# Shaping a Minibinder for a DUF1801 Protein

The surface this binder covers is a patch of strands and flanking loops on a DUF1801 domain-containing protein from Pseudomonadota. Aromatic side chains lie there among charged groups and exposed backbone.

Target sequence: MAAKSIEHWLEDIRLLNEEGHSLAVALRALLQRQFQPLEEEIKYGGLLFASGPHFCGVFVYRQHVSLEFGHGAAIADALGLLEGSGKLRRHLKLRSLDDIASKQVAHYLALGLAAAQSAEGPP

Starting binder, 93 residues: QEEEEEEEEEEEELEEYLESEEVKELIEYYKERIAESKNREEAKEIALEFLQRLFYLADTEFSIETIAEVLEEYFGEYFSYETLYYLVELARQ

Structure prediction before any mutation:
């Protein structure tokens, strides 16, 4: 299978989870506002984001959305909201649009990018 | 014995990961897609996509043998161990 377009992916997740679709749209808009440059691509069934390095991805499940940080273990998680038991990855589970604010998504996105930049080393 | 202990730890770690809420949901979704596939080639393509996503989400590199053995418990009704081993190798590339 060739890479799926973002429009096609959005259609697929709408059928899977309507609230998750709304979350994905809102997260995408937030990311586009917060980071320049921003690259987006569909891979592994999710929407991945890069600003220089790849630093997060949005994955929609039947009952929630996972905002994944590939370098999440390197985030100094003072708020303690990150979940995950992996060696490197952490995530935020989002179940409604309200969670974007209540779980400090913009804050974690900035930290996630910083963690990814540190892993890659300075230019 | 040291190698045997490491394999048991790796297998346990993979099993715990696969039982997480998000991965269980992913497995169920892909099993449904495989069950609805039109032919064996499509079923293999769907399984390959699943494995690629699993490797993207997993933090620890598991051995191909461990992955194939554990996944046979979930997908053995669709694929032999040998087929799973091949798909795991392919997904790693």
């Amino acid at each position: 299978m060739a890479a799926k377009s973002i429009e096609h992916w959005l259609e697929d997740i709408r059928l899977l989870n309507e609230e998750g679709h709304s979350l994905a749209v809102a997260l995408r808009a937030l990311l586009q506002r917060q980071f320049q440059p921003l690259e987006e691509e569909i891979k592994y069934g999710g929407l991945l984001f890069a600003s220089g390095p790849h630093f997060c991805g949005v994955f929609v499940y039947r009952q929630h959305v996972s905002l994944e940080f590939g370098h999440g273990a390197a985030i100094a998680d003072a708020l303690g909201l990150l979940e995950g038991s992996g060696k490197l990855r952490r995530h935020l589970k989002l179940r409604s649009l309200d969670d974007i604010a209540s779980k400090q998504v913009a804050h974690y996105l900035a930290l996630g990018l910083a963690a990814a930049q540190s892993a890659e080393g300075p230019p | 014995q040291e190698e045997e202990e490491e394999e048991e730890e790796e297998e346990e770690e993979l099993e715990e990961y696969l039982e997480s809420e998000e991965v269980k949901e992913l497995i169920e979704y892909y099993k449904e897609r495989i069950a609805e596939s039109k032919n064996r080639e499509e079923a293999k393509e769907i399984a390959l996509e699943f494995l690629q996503r699993l490797f993207y989400l997993a933090d620890t590199e598991f051995s191909i043998e461990t992955i194939a053995e554990v996944l046979e418990e979930y997908f053995g009704e669709y694929f032999s161990y040998e087929t799973l081993y091949y798909l795991v190798e392919l997904a790693r590339q």

Initially, binder helix 2 lies against target Y61 and R62, helix 3 covers target Y44 and F59, and the following loop meets target G86 to R89. Residues belong to the binder unless marked as the target's.

All structures and effects here come from comparing computed models of the interface, not from measurement. Each step mutates the working design, the best one so far.

## Helix 3 and the adjoining loop

Q: What follows from E to R at position 25 in helix 2, with Y to F at position 56 and L to R at position 57 in helix 3?

A: The set is predicted to destabilize the complex and is dropped. Beforehand, Y56 rests against target Y44, L48, F59 and R89, and L57 against target F59 and E68. Arginine may fit poorly where leucine covers a ring, but the variant cannot be placed reliably, so the cause stays open.

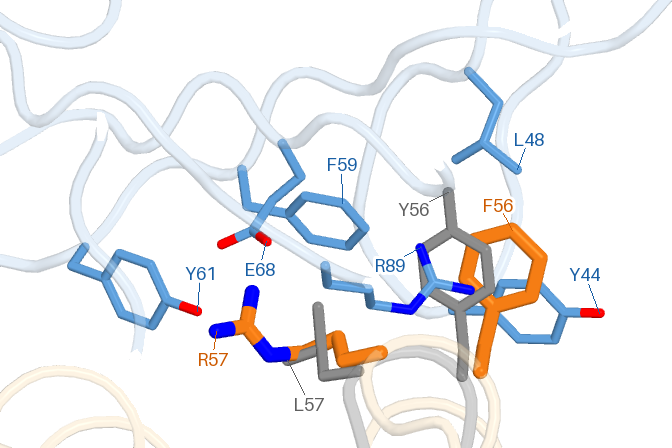
Y to F at position 56 and L to R at position 57, overlaid on the earlier pose near target Y44 and F59, with old side chains gray, new ones orange and target residues blue. Each close-up shows one of several predicted models, with close polar atoms joined by dashes; some don't hold up in repeat predictions, and the text doesn't count them.

Q: How does D to E at position 59, in the loop, fare?

A: It is predicted to stabilize the complex and enters the working design. The salt bridge to target R89 gives way to a hydrogen bond with that residue's backbone, while backbone bonds to target K87 and L88 persist. In this setting, the longer side chain may meet the loop more comfortably.

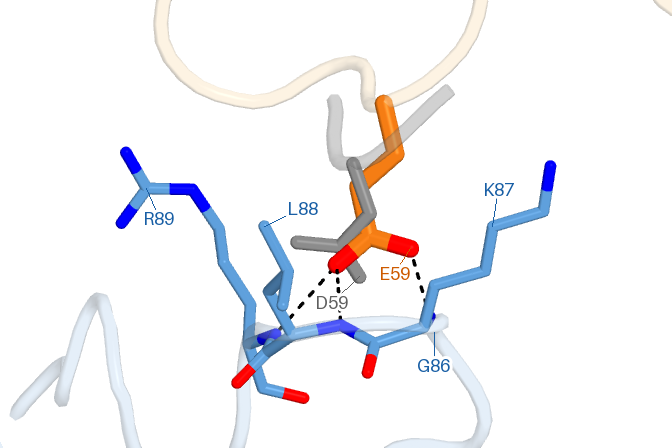
D to E at position 59, beside target G86, K87, L88 and R89.

Q: What about Y to N at position 56?

A: A large destabilization is predicted, so tyrosine stays. The model finds no dependable arrangement for the variant. Asparagine is plausibly too short to span target Y44 and R89 as tyrosine does.

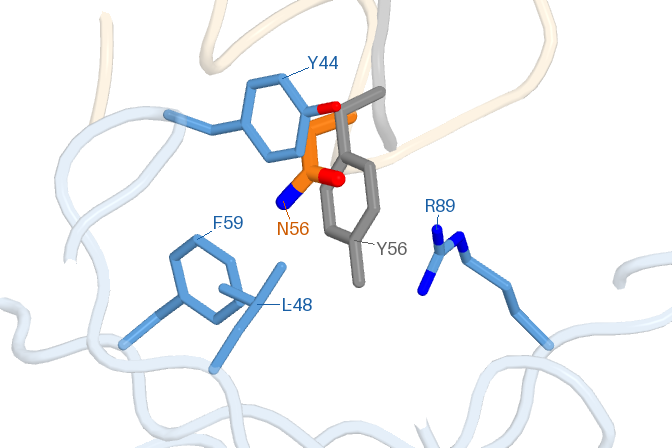
Y to N at position 56, overlaid on the earlier pose near target Y44, L48, F59 and R89.

## Across helices 2 and 3

Q: What comes of Q to S at position 1, plus L to A at position 26 and R to L at position 33 in helix 2?

A: Together they are predicted to stabilize the complex, and all are kept. Leucine removes a positive charge near target K4, perhaps easing repulsion. A26 only grazes target Y61, but the binder shifts, bringing Y29 onto that ring and E25 into a salt bridge with target K93. Position 1 makes no lasting contact, and no single mutation can take the credit.

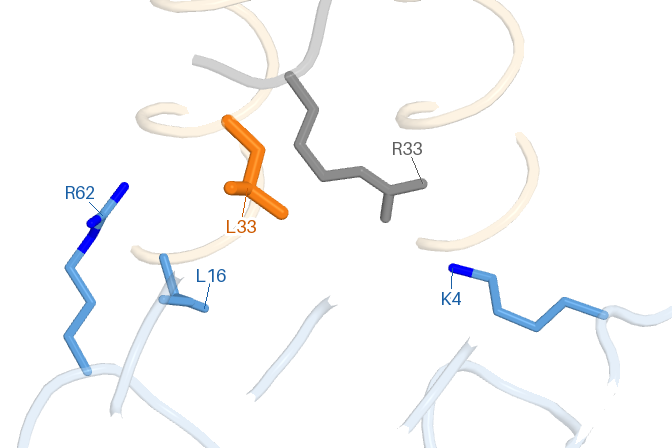
R to L at position 33, with target K4, L16 and R62.

Q: How does the complex respond to Y to F at position 30, Y to I at position 56 and E to V at position 59?

A: It is predicted to be strongly destabilized, and the step is discarded. The new contacts are uncertain. Valine cannot make the side-chain hydrogen bonds that E59 offers the target loop, and branched isoleucine may fit poorly against target Y44. Y30 has little contact to lose.

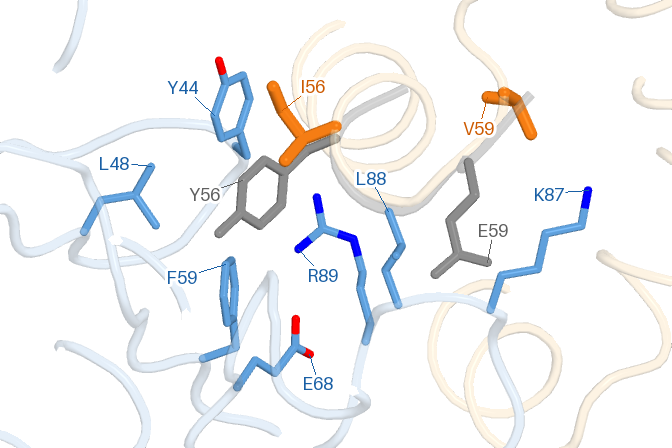
Y to I at position 56 and E to V at position 59, overlaid on the earlier pose near target Y44, K87 and R89.

Q: What does E to R at position 32, in helix 2, do?

A: This mutation alone is predicted to destabilize the complex greatly, so E32 remains. Glutamate forms a salt bridge with target R62, whereas arginine finds no steady partner. The target's positive charge appears to call for an acid here.

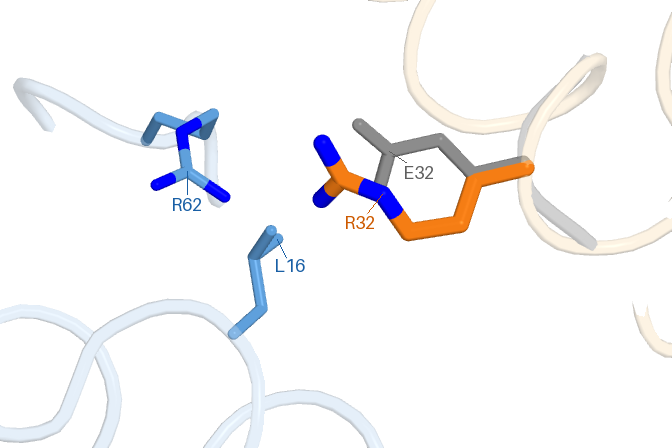
E to R at position 32 near target L16 and R62, with the old binder overlaid on the new pose.

Q: And E to H at position 21, E to Q at position 32 and R to F at position 53?

A: The prediction is a much less stable complex, and none is kept. The original residues form salt bridges: E21 with target K93, E32 with target R62, and R53 with target E68. Losing those charges probably matters, although no trustworthy pose emerges to show how.

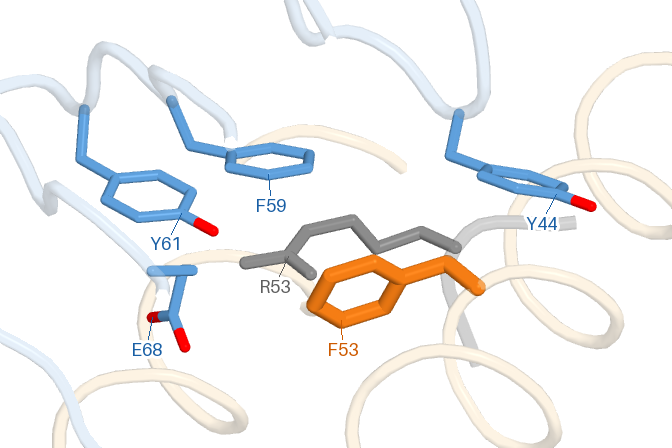
R to F at position 53, with target Y44, F59, Y61 and E68.

Q: What is the effect of Y to L at position 29 in helix 2 and Q to A at position 52 in helix 3?

A: The pair is predicted to stabilize the complex and is carried forward. Leucine preserves the packing against target L16 and Y61, while alanine settles against target Y44, which glutamine only brushes. E25 also comes to rest on target Y61. Smaller nonpolar side chains may let the helices sit more snugly.

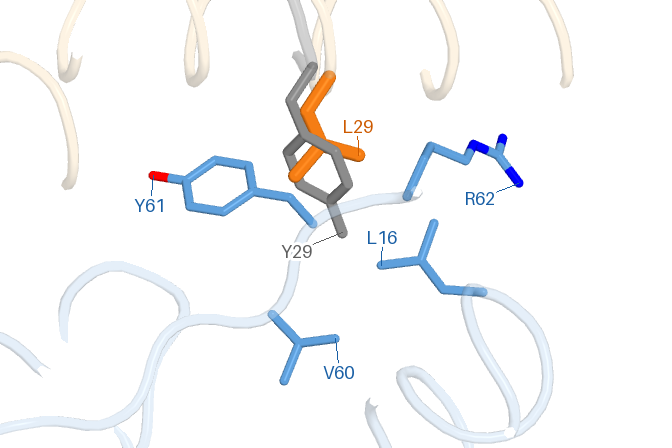
Y to L at position 29, with target L16, V60, Y61 and R62.

Q: What happens with E to D at position 22, A to P at position 26 and R to Y at position 53?

A: Destabilization is predicted, leaving the working design unchanged. Tyrosine keeps arginine's contacts with target Y44, F59 and Y61 but lacks its salt bridge to target E68. D22 leaves target H91 for the backbone of target S85, and E21 loses target K93. Proline touches target Y61 but may strain helix 2.

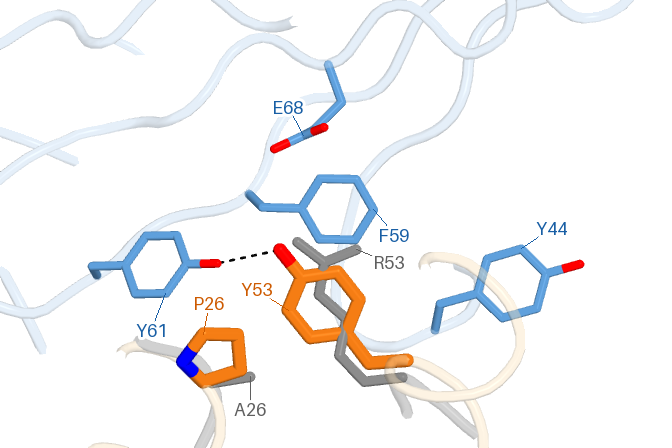
R to Y at position 53 and A to P at position 26, with target Y44, F59, Y61 and E68.

## The central patch and its surroundings

Q: How do I to L at position 46, Y to Q at position 56 and E to K at position 69 fare?

A: They are predicted to stabilize the complex and join the working design. Glutamine gives up target F59 but lies against target Y44 and R89, keeping the backbone hydrogen bond to the latter. Its extra length over asparagine suggests that reach matters more than a ring. Positions 46 and 69 make no steady contact, though they could contribute indirectly.

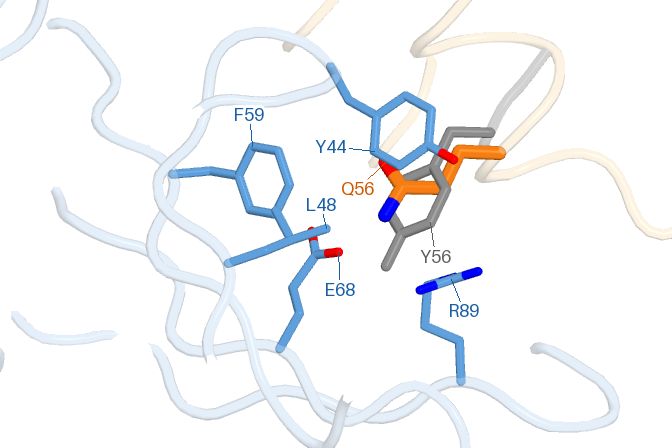
Y to Q at position 56, with target Y44, F59 and R89.

Q: What follows from E to L at position 2, L to M at position 57 and E to D at position 59?

A: The modelled complex is stabilized, and all three are adopted. The contacts do not explain why: position 2 has no steady partner, M57 merely skims target R89, and D59 keeps a backbone bond to target K87 while losing that to target L88. Glutamate's earlier advantage may depend on context or be outweighed here.

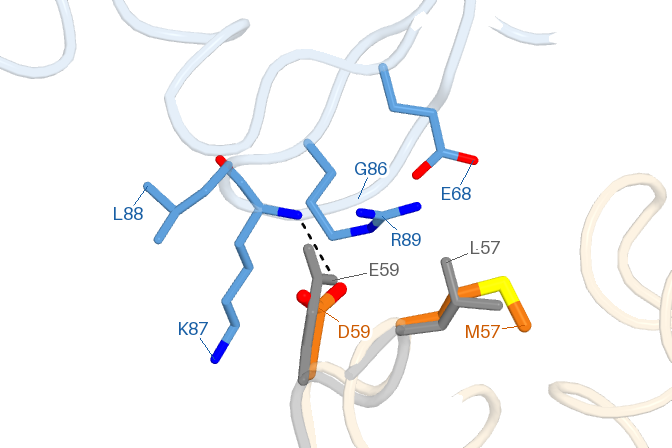
E to D at position 59 and L to M at position 57, with target E68 and G86 to R89.

Q: What about E to Q at position 32, E to Y at position 45 and R to H at position 53?

A: These are predicted to destabilize the complex severely and are set aside. Neither Q32 nor H53 holds on to the target, so the salt bridges to target R62 and E68 vanish, along with arginine's aromatic packing. The binder also shifts. Position 45 has no steady contact either way, making the other two likelier causes.

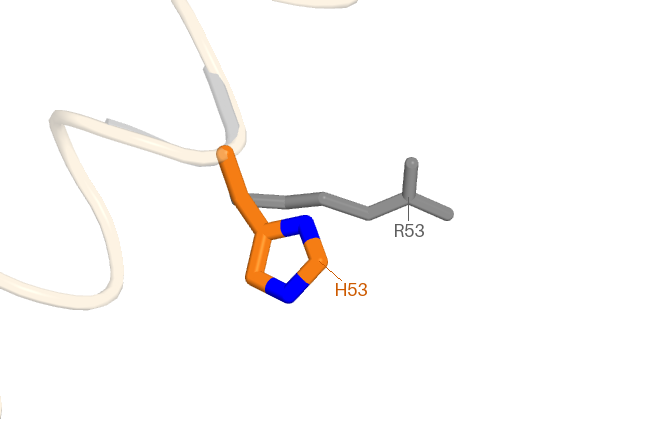
R to H at position 53, with the old binder overlaid on the new pose.

Q: What does E to K at position 89, in helix 5, do?

A: Predicted stability is essentially unchanged, and E89 stays. Neither side chain engages the target, which probably explains why the charge reversal is tolerated.

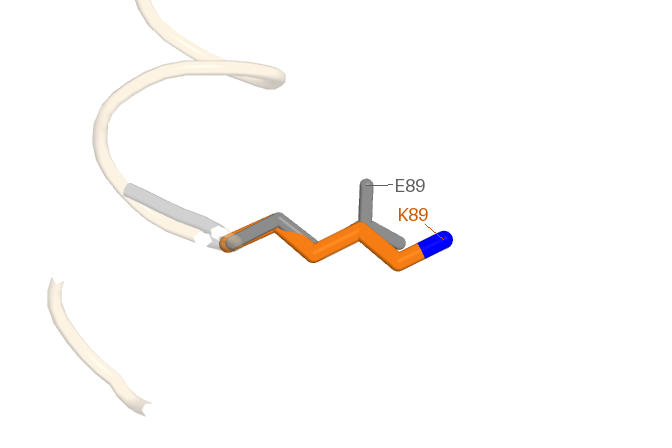
E to K at position 89, with no target residue near enough to draw.

Q: What results from E to S at position 22, E to Y at position 45 and R to Y at position 53?

A: A sharp destabilization is predicted, so the working design stands. In it, E22 leans on target H91 and R53 pairs with target E68. The variant has no reliable placement, but serine's short reach and tyrosine's missing charge are plausible costs.

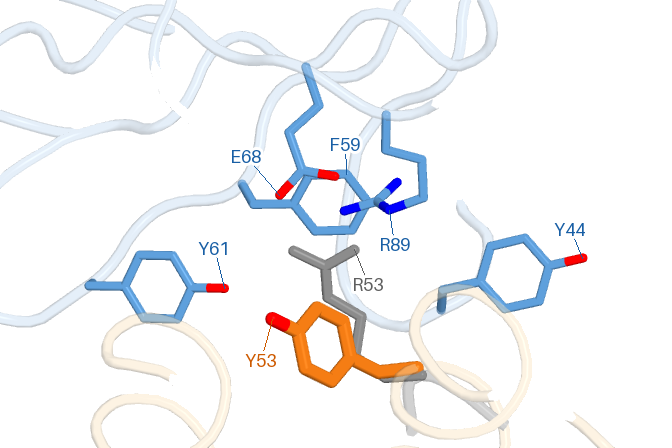
R to Y at position 53, overlaid on the earlier pose near target Y44, F59, Y61 and E68.

## The flanks of the interface

Q: How do E to A at position 25 in helix 2, with E to K at position 77 and Y to F at position 78 in helix 4, turn out?

A: The step is predicted to stabilize the complex and is retained. Alanine surrenders the salt bridge to target K93 but still touches target Y61, and E22 gains hydrogen bonds to target H64 and S66. Trimming position 25 may give E22 room. The helix 4 positions make no lasting contact, and their share is unknown.

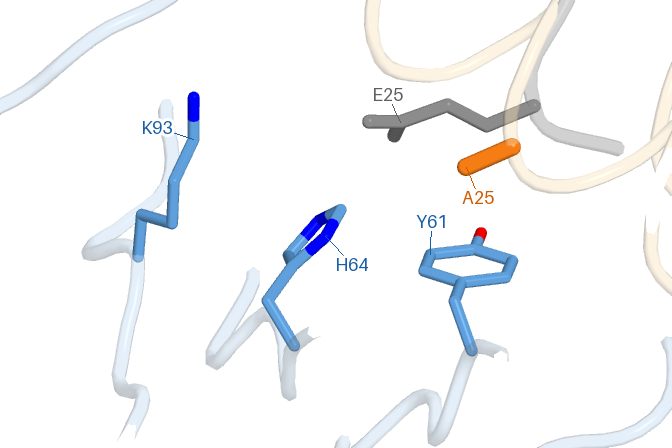
E to A at position 25, with target Y61, H64 and K93.

Q: What comes of E to M at position 21, Q to E at position 56 and D to M at position 59?

A: They are predicted to destabilize the complex heavily and are not kept. No convincing pose is found. Methionine can reproduce neither the salt bridge from E21 to target K93 nor the hydrogen bond from D59 to the backbone of target K87. A charge at position 56 may also sit poorly against target Y44.

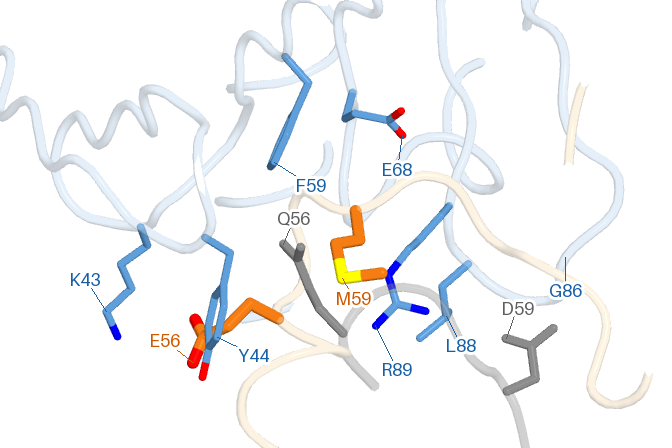
Q to E at position 56 and D to M at position 59, overlaid on the earlier pose near target Y44, G86 and R89.

## The whole interface

The best design is the one completed by the mutations at positions 25, 77 and 78. Its interface is modelled with confidence, and its complex is predicted to be far more stable than the starting one.

Final sequence: SLEEEEEEEEEEELEEYLESEEVKAAIELYKELIAESKNREEAKELALEFLARLFQMADTEFSIETIAKVLEEYFGKFFSYETLYYLVELARQ

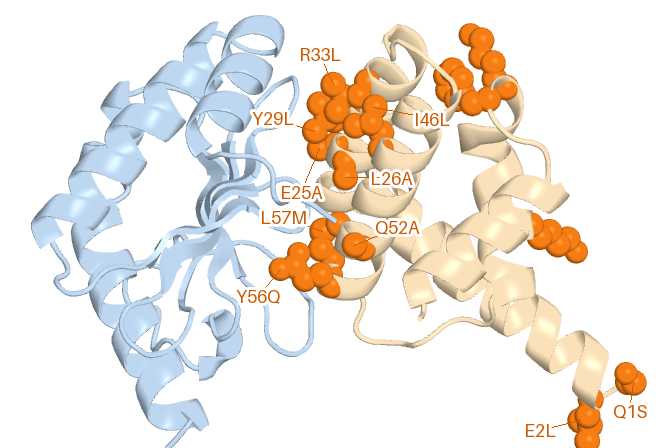
The final complex, with the target pale blue, the binder pale orange and side chains that differ from the start as orange spheres.

The predictions favor complementary charges around the target's aromatic patch. The clearest case is E32, opposite target R62. R53 covers target Y44 and F59, hydrogen bonds to target Y61 and pairs with target E68; every step replacing it fares worse, though always alongside other mutations. On the flank, the models pair E21 with target K93 and E22 with target H64, S66 and H91.

Between these, they favor compact nonpolar side chains: A25 and L29 on target Y61, and A52 on target Y44. Position 56 suits a neutral residue with reach, such as glutamine or tyrosine, and position 59 an acid that can hydrogen bond to the target's loop backbone. They argue against a positive charge at position 32 or asparagine at position 56 and, less directly, against rings at position 53 or nonpolar side chains at position 59.